# Side-chain changes in a minibinder against endonuclease III

The target was endonuclease III from Methanomicrobia, or possibly one domain of it: MKADSSINPEASREPNSSDTHFDGSNFDFSQKGVYCLIFENHEYALQVGKKGEFSFKRGYHIYVGSALGPGGLKRMQRHIRLSRDKDKNPKWHVDYLHFCSAFRLVSAVCAATPERLECMLAGAIGGPCIPGFGCTDCKCRSHLFSREKYPLSDLSGAFEGLGLRPFVLEF

The starting minibinder had 74 residues: MSREAYERLRARLGGLSDEEVRRFILDFAKNEFFKQTDISVITLGFIAMRRILRRAGKLDLADAVLEVYRKLRR

Predicted starting complex, target first:
């Protein structure tokens, strides 16, 4: 904090003061990192662009994403905003879930890291998955994993296993 | 990965030179591919190797683990 900025009081304000609806005041989302989005869903079949139809069992689905671009973890915040407001056209596979009434975004887990750990995190999560979902730039089988039970504690463990400090948002 | 398996891996890596560790990482990837081991099991091995090497201060080698893993998954 720049609390001692006696010349310019505006310079002492944290950039995330307007984004505090998720207790985000304790986490800097401009940092690079990795994240998971956790959806709760009932059984559904979804058409995603030209990729064809995806079938989803009732339960939970975990999307694994990276945020190594210029805005860092603000990319995750975009997903949260999109899920709530539905104010932009889908861009990524996961975006189609935000528009589907069968899916509800129930939580997110993220961690700051400059490292390219998305694929290792996806591998650590493992288990049943939606083949081909979200795999545009890697040979991972999937970045969308299925669970019968709410997976939050298991996900926190996966992050910790990679040496990451998970930050949890619940909606 | 079991605690026993983790400690055996730690002991093996601790007895190797940096060059031998680099060879071990590549051999681990090749052997698990040959055995057609499930990727989730292979991933736990790579995570363990990376953790061990980071804790030993061998950051170059830990980075090599991640790079080999990423190439395996690409």
């Amino acid at each position: 904090m720049k609390a001692d900025s006696s010349i310019n009081p505006e310079a002492s304000r944290e950039p995330n003061s307007s984004d505090t609806h998720f207790d985000g005041s304790n986490f800097d989302f401009s940092q690079k990192g990795v994240y998971c989005l956790i959806f709760e869903n009932h059984e559904y079949a979804l058409q995603v662009g030209k990729k064809g139809e995806f079938s989803f069992k009732r339960g939970y689905h975990i999307y694994v994403g990276s945020a190594l671009g210029p805005g860092g973890l603000k990319r995750m915040q975009r997903h949260i905003r999109l899920s709530r407001d539905k104010d932009k056209n889908p861009k990524w596979h996961v975006d189609y879930l935000h528009f589907c009434s069968a899916f509800r975004l129930v939580s997110a887990v993220c961690a700051a890291t400059p490292e390219r750990l998305e694929c290792m995190l996806a591998g650590a999560i493992g288990g049943p998955c939606i083949p081909g979902f979200g795999c545009t730039d890697c040979k991972c089988r999937s970045h969308l994993f299925s669970r019968e039970k709410y997976p939050l504690s298991d996900l926190s463990g996966a992050f910790e296993g990679l040496g990451l400090r998970p930050f949890v948002l619940e909606f | 990965m079991s605690r026993e398996a983790y400690e055996r891996l730690r002991a093996r890596l601790g007895g190797l030179s940096d060059e031998e560790v680099r060879r071990f990482i590549l051999d681990f990837a090749k052997n698990e591919f040959f055995k057609q081991t499930d990727i989730s099991v292979i991933t736990l091995g790579f995570i363990a190797m990376r953790r061990i090497l980071r804790r030993a201060g061998k950051l170059d080698l830990a980075d090599a683990v991640l790079e080999v893993y990423r190439k395996l998954r690409r």

The site included target helix residues Met120, Gly123, Ala124, Gly161 and Leu162, and loops carrying Glu115 to Leu117 and Lys139 to Cys140. The binder faced it with helix 3 (Thr43, Ile47, Arg50, Arg51) and helix 4 (Asp63, Leu66, Tyr69, Arg70, Arg73). Throughout, residues numbered up to 74 belong to the binder, and those above 100 to the target.

All structures and outcomes here were predicted by computer, and none was measured in an experiment. Each mutant was compared with the parent sequence, meaning the best design at that point.

## 1. Arg51Glu

Arg51, on helix 3, hydrogen-bonded to the backbone of target Gly161. With glutamate in its place, predicted affinity fell. Glu51 made no lasting contact, and the backbone bond between Arg73 and target Lys139 also disappeared. Glutamate probably failed to replace arginine as a hydrogen-bond donor.

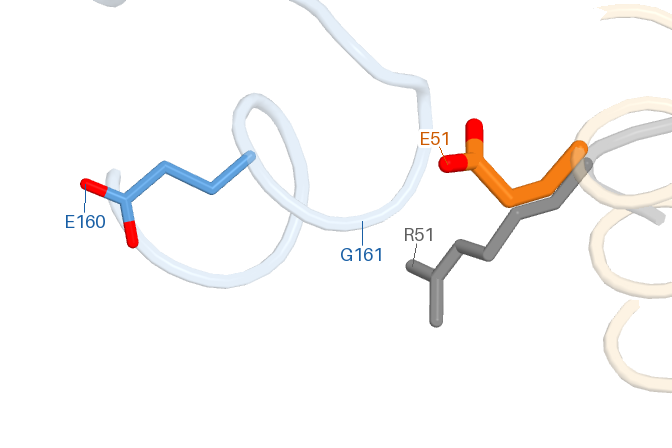
Arg51Glu near Glu160 and Gly161, with the old side chain gray, the new one orange and target residues blue. These views use one predicted model apiece and draw its polar contacts as dashes; the discussion ignores those that don't recur across predictions.

## 2. Arg51Tyr

The same arginine, bonded to target Gly161, became tyrosine. This was predicted to destabilize the complex greatly, and the binder could not be placed reliably. A rigid ring may be unable to reach the backbone as flexible arginine did.

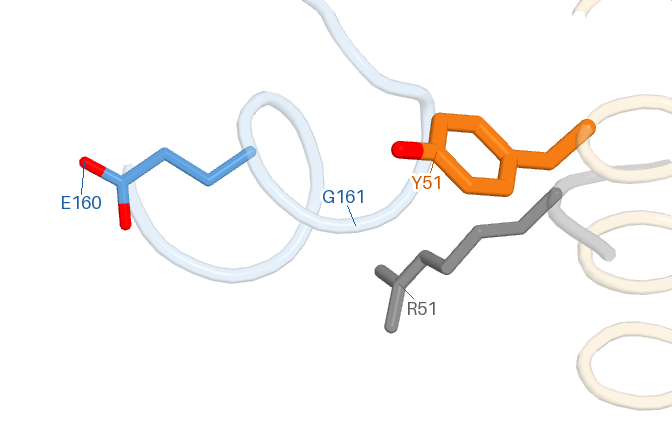
Arg51Tyr beside target Glu160 and Gly161.

## 3. Arg54Leu

Leucine replaced Arg54, a helix 3 residue that only grazed target Glu115. Predicted affinity fell. Leu54 found no steady partner, Ile47 lost its contact with target Ala124, and Arg73 lost its bond to Lys139. This peripheral position may prefer a polar side chain.

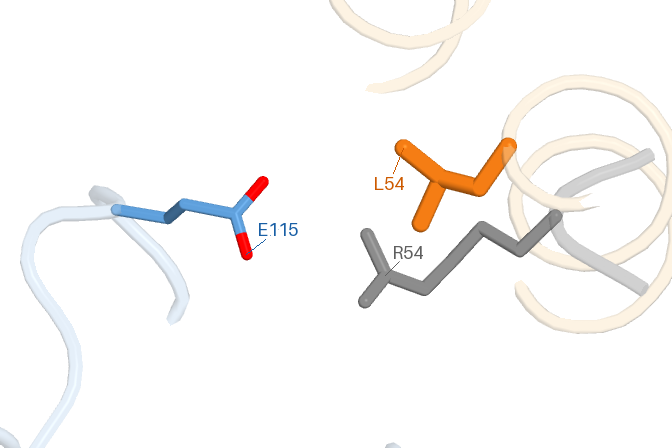
Arg54Leu beside target Glu115.

## 4. Thr43Val

Thr43, on helix 3, rested against target Gly123 and was changed to valine. Predicted affinity fell sharply, leaving no dependable binding geometry. Valine has nearly the same shape but carries a methyl in place of the hydroxyl. The hydroxyl therefore seemed to matter, although the contacts did not show why.

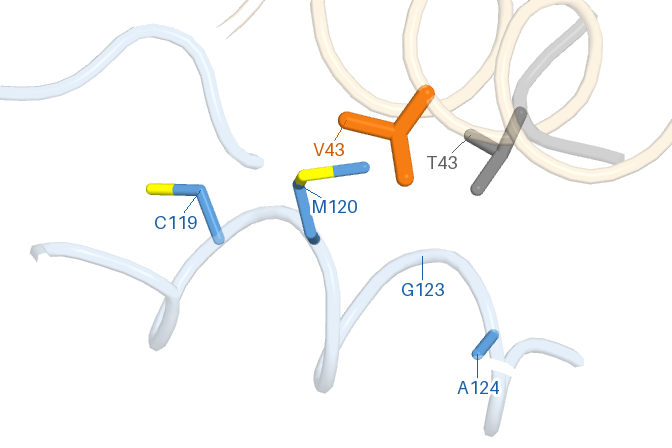
Thr43Val with target Cys119, Met120, Gly123 and Ala124.

## 5. Arg50Val

Arg50, on helix 3, formed a salt bridge with target Glu115 and a hydrogen bond to the Leu162 backbone. Valine here was predicted to destabilize the complex severely, and the binder's position became uncertain. A short, uncharged side chain can make neither interaction, which likely explains the loss.

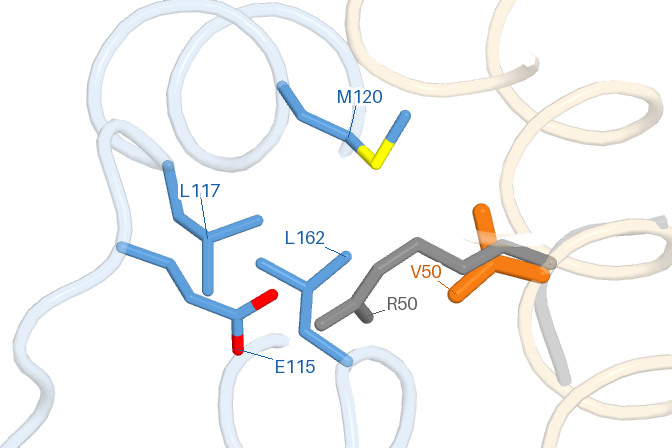
Arg50Val laid onto the parent's pose, with target Glu115, Leu117, Met120 and Leu162.

## 6. Arg73Phe

At the end of helix 4, Arg73 lay against target Cys140 and shared a backbone-to-backbone hydrogen bond with Lys139. Phenylalanine left predicted affinity about the same and was not kept. Phe73 leaned on Lys139 without the bond, so new packing may have roughly offset the lost contacts.

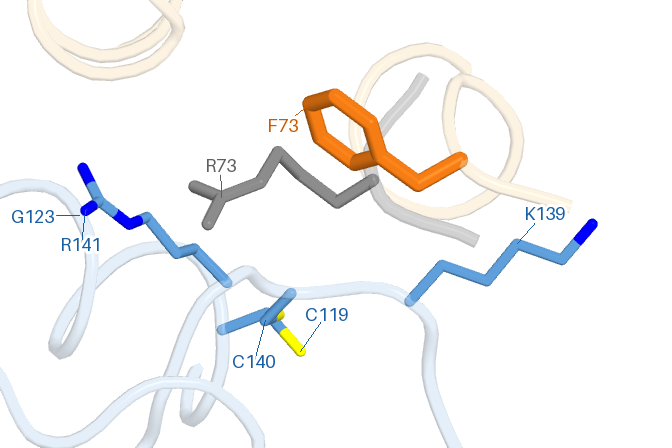
Arg73Phe with target Cys119, Gly123 and Lys139 to Arg141.

## 7. Ile47Val

Ile47, on helix 3, nestled among target Met120, Ala124 and Leu162. When it was shortened to valine, predicted affinity fell steeply and no convincing bound arrangement emerged. This hydrophobic patch apparently needed the reach of isoleucine's extra carbon.

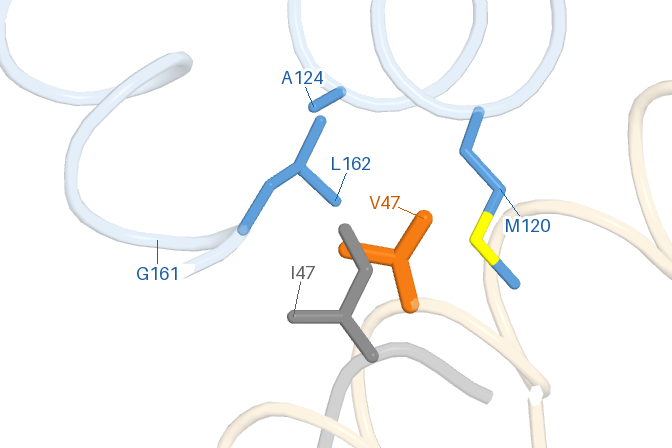
Ile47Val among target Met120, Ala124, Gly161 and Leu162.

## 8. Asp63Arg

Asp63, on helix 4, held its negative charge close to that of target Glu115. Switching to arginine was predicted to stabilize the complex, and this mutant became the parent sequence. Arg63 only brushed Glu115, suggesting that the gain came from relieving repulsion more than from forming an ion pair.

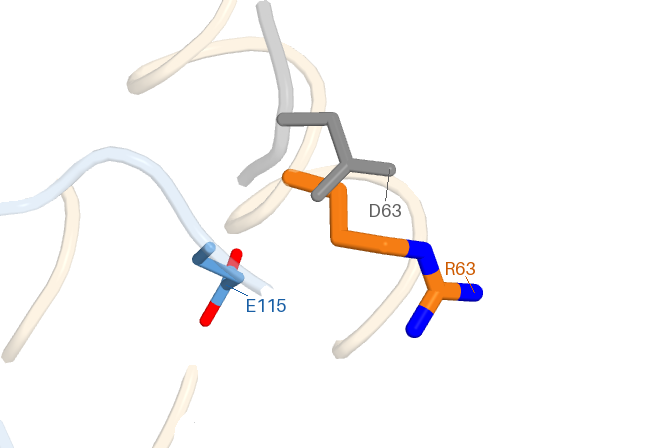
Asp63Arg beside target Glu115.

## 9. Arg54Asn

Arg54, now in faint contact with target Leu162 and Gly163, was changed to asparagine. Predicted affinity was essentially unchanged, so arginine stayed. Asn54 hydrogen-bonded to the Leu162 backbone and sat against Gly163, while Ile47 gained contact with Gly123 and Arg73 with Lys139. The result fitted a preference for polar residues here, and showed that added contacts need not improve a design.

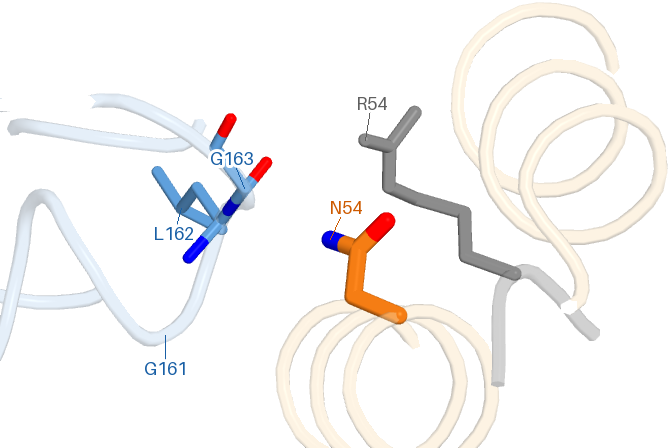
Arg54Asn with target Gly161, Leu162 and Gly163.

## 10. Tyr69Val

Tyr69, on helix 4, covered target Cys119 and Met120. Substituting valine brought a large fall in predicted affinity, with no trustworthy placement of the binder. Valine was probably too small to cover that surface, and it also suits helices poorly.

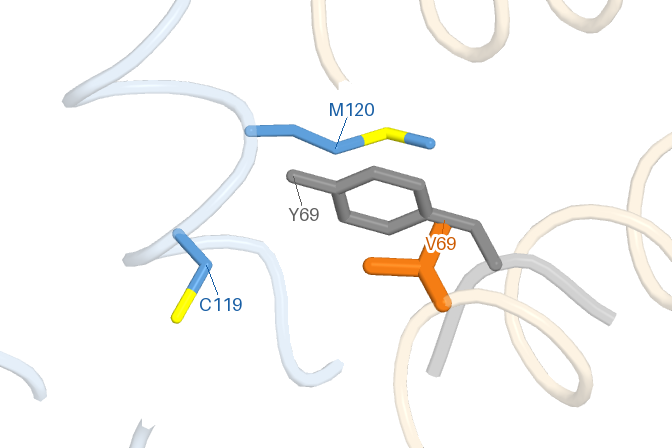
Tyr69Val beside target Cys119 and Met120.

## 11. Arg63Ala

Arg63, just within reach of target Glu115, was trimmed to alanine. Predicted affinity held level, and the parent sequence kept arginine. Ala63 had no persistent target contact, supporting the inference that removing aspartate had supplied the earlier benefit.

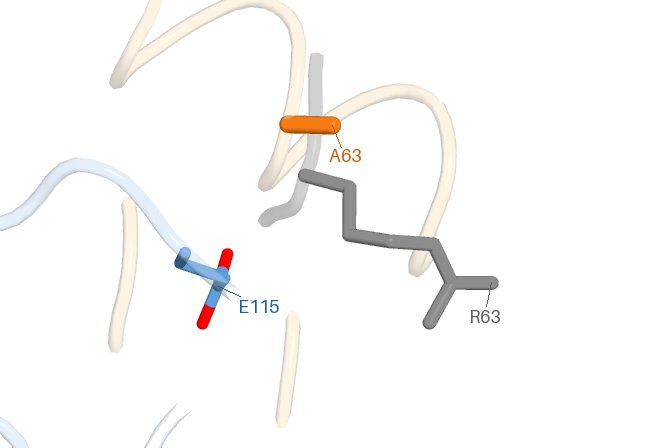
Arg63Ala beside target Glu115.

## 12. Arg50Leu

Leucine replaced Arg50, which paired with target Glu115, bonded to the Leu162 backbone and now also lay along Leu117. The change was predicted to destabilize the complex strongly, and no clear binding mode remained. Since leucine fared as badly as valine, hydrophobic bulk seemed no substitute for arginine's charged, hydrogen-bonding tip.

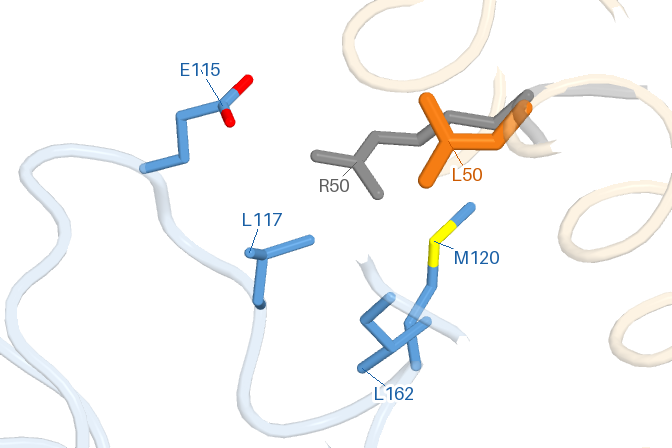
Arg50Leu laid onto the parent's pose, with target Glu115, Leu117, Met120 and Leu162.

## 13. Tyr69Leu

Tyr69, lying over target Cys119 and Met120, was next changed to leucine. Predicted affinity fell heavily, and the binder had no well-defined position. Leucine favors helices, so the loss of the broad tyrosine ring was the likelier explanation for both mutants at this position.

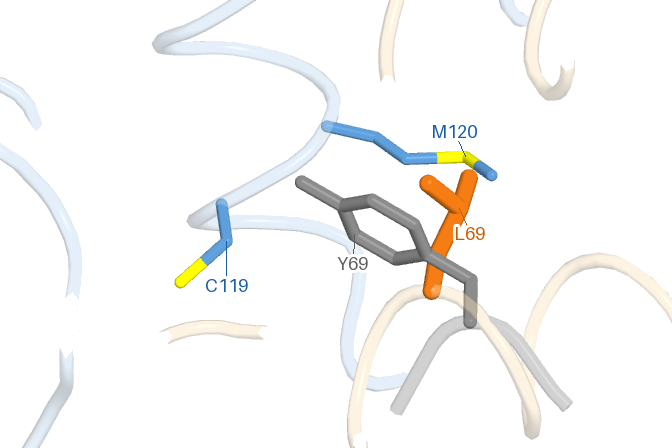
Tyr69Leu beside target Cys119 and Met120.

## 14. Ser40Arg

Ser40, on helix 3, had no consistent contact with the target. With arginine there, predicted affinity rose, and the change was carried forward alongside Arg63. Arg40 reached target Gly126, though it also approached the like charge of Arg147. The added packing presumably outweighed that repulsion.

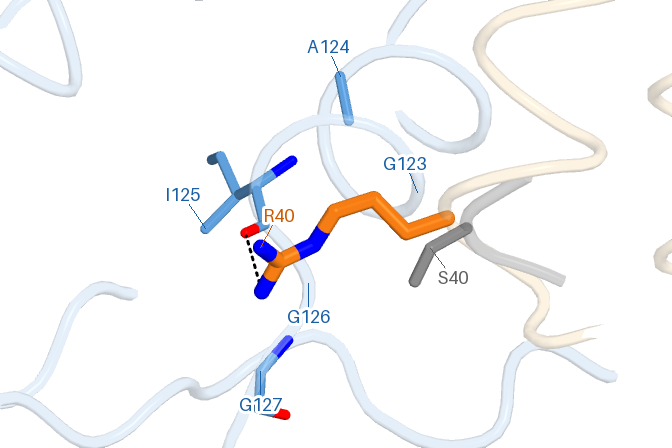
Ser40Arg with target Gly123 to Gly127, the earlier binder laid onto the mutant's pose.

## 15. Arg73Met

Arg73, whose backbone now hydrogen-bonded to that of target Cys140, became methionine. This was predicted to stabilize the complex greatly, and Met73 joined the parent sequence. Its backbone bonded to that of Lys139, and it fitted against both Lys139 and Cys140. Elsewhere, Arg40 settled against target Arg141 despite their like charges, Ile47 gained contact with Ala124, and Thr43 drew away from Gly123 and Ala124.

Methionine probably suited this positively charged loop by being both neutral and flexible. Neutrality alone seemed insufficient, since phenylalanine had brought no gain, although in an earlier parent sequence.

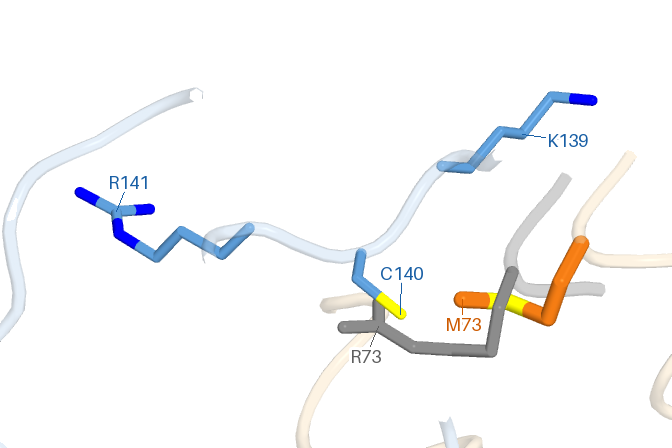
Arg73Met with target Lys139, Cys140 and Arg141.

## 16. Leu66His

Leu66, on helix 4, was tucked against target Glu115, Arg116, Leu117 and Met120. Histidine here was predicted to destabilize the complex. His66 hydrogen-bonded to the Arg116 backbone and kept the packing except with Glu115, while Arg40 no longer rested on Arg141. The new bond may not have repaid the cost of burying a polar ring.

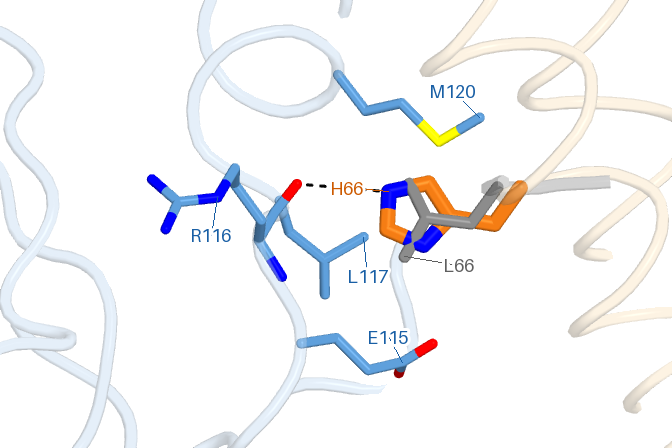
Leu66His among target Glu115, Arg116, Leu117 and Met120.

## 17. Val65Arg

Val65, on helix 4, made only glancing contact with target Met120. On changing it to arginine, predicted affinity fell drastically, and the complex could not be modelled with confidence. So faint a contact did not explain the result, but a long, charged side chain may have disturbed the binder's own packing.

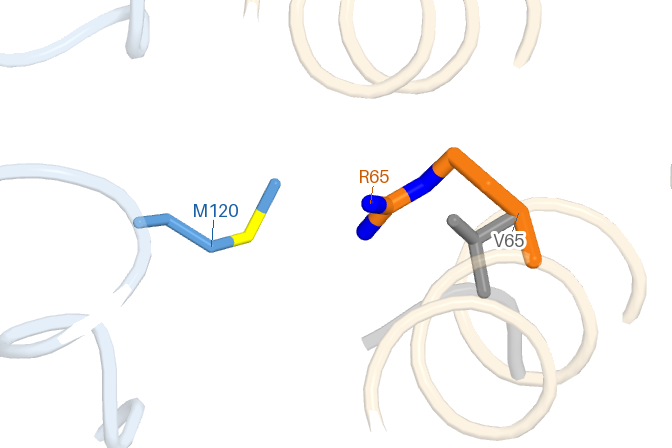
Val65Arg beside target Met120.

## 18. Leu66Glu

Glutamate took the place of Leu66 against target Glu115 to Leu117 and Met120. It was predicted to destabilize the complex severely. Glu66 retained packing only with Leu117 and sat near the like charge of Glu115. Arg40 left Arg141 and Ile47 left Ala124, although Thr43 regained Gly123. Repulsion on top of lost hydrophobic contact probably made glutamate costlier than histidine.

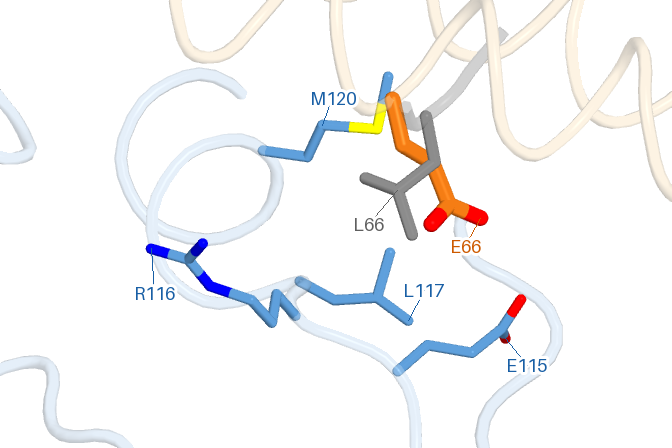
Leu66Glu among target Glu115, Arg116, Leu117 and Met120.

## The final design and what the target wants

The best design combined Ser40Arg, Asp63Arg and Arg73Met, and its predicted affinity was far above that of the start. Its interface was modelled with confidence and also included a backbone hydrogen bond from binder Arg74 to target Lys139.

Final sequence: MSREAYERLRARLGGLSDEEVRRFILDFAKNEFFKQTDIRVITLGFIAMRRILRRAGKLDLARAVLEVYRKLMR

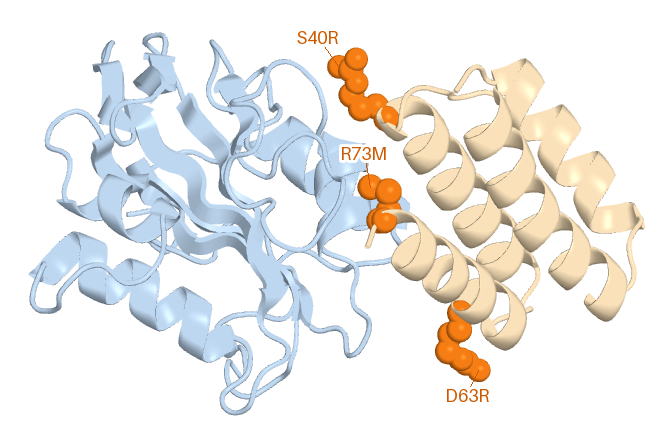
The whole final complex, with the target pale blue, the binder pale orange and side chains that differ from the start as orange spheres.

The predictions favor a closely fitted hydrophobic center around target Met120, made by isoleucine at binder position 47, leucine at 66 and the tyrosine ring at 69. Beside it, they favor Arg50, which links target Glu115 to the Leu162 backbone. At the edges, they favor flexible, neutral methionine at 73 against the Lys139 loop, the reach of arginine at 40, and a polar residue at 54.

They disfavor acidic residues near target Glu115, whether at 66 or at 63, where alanine served as well as arginine. They also disfavor smaller side chains at 47 and 69, aliphatic ones at 50, and a polar ring at 66. Finally, they favor keeping Thr43, Arg51 and Val65: none was prominent in the final interface, yet every replacement tried at those positions lowered predicted affinity.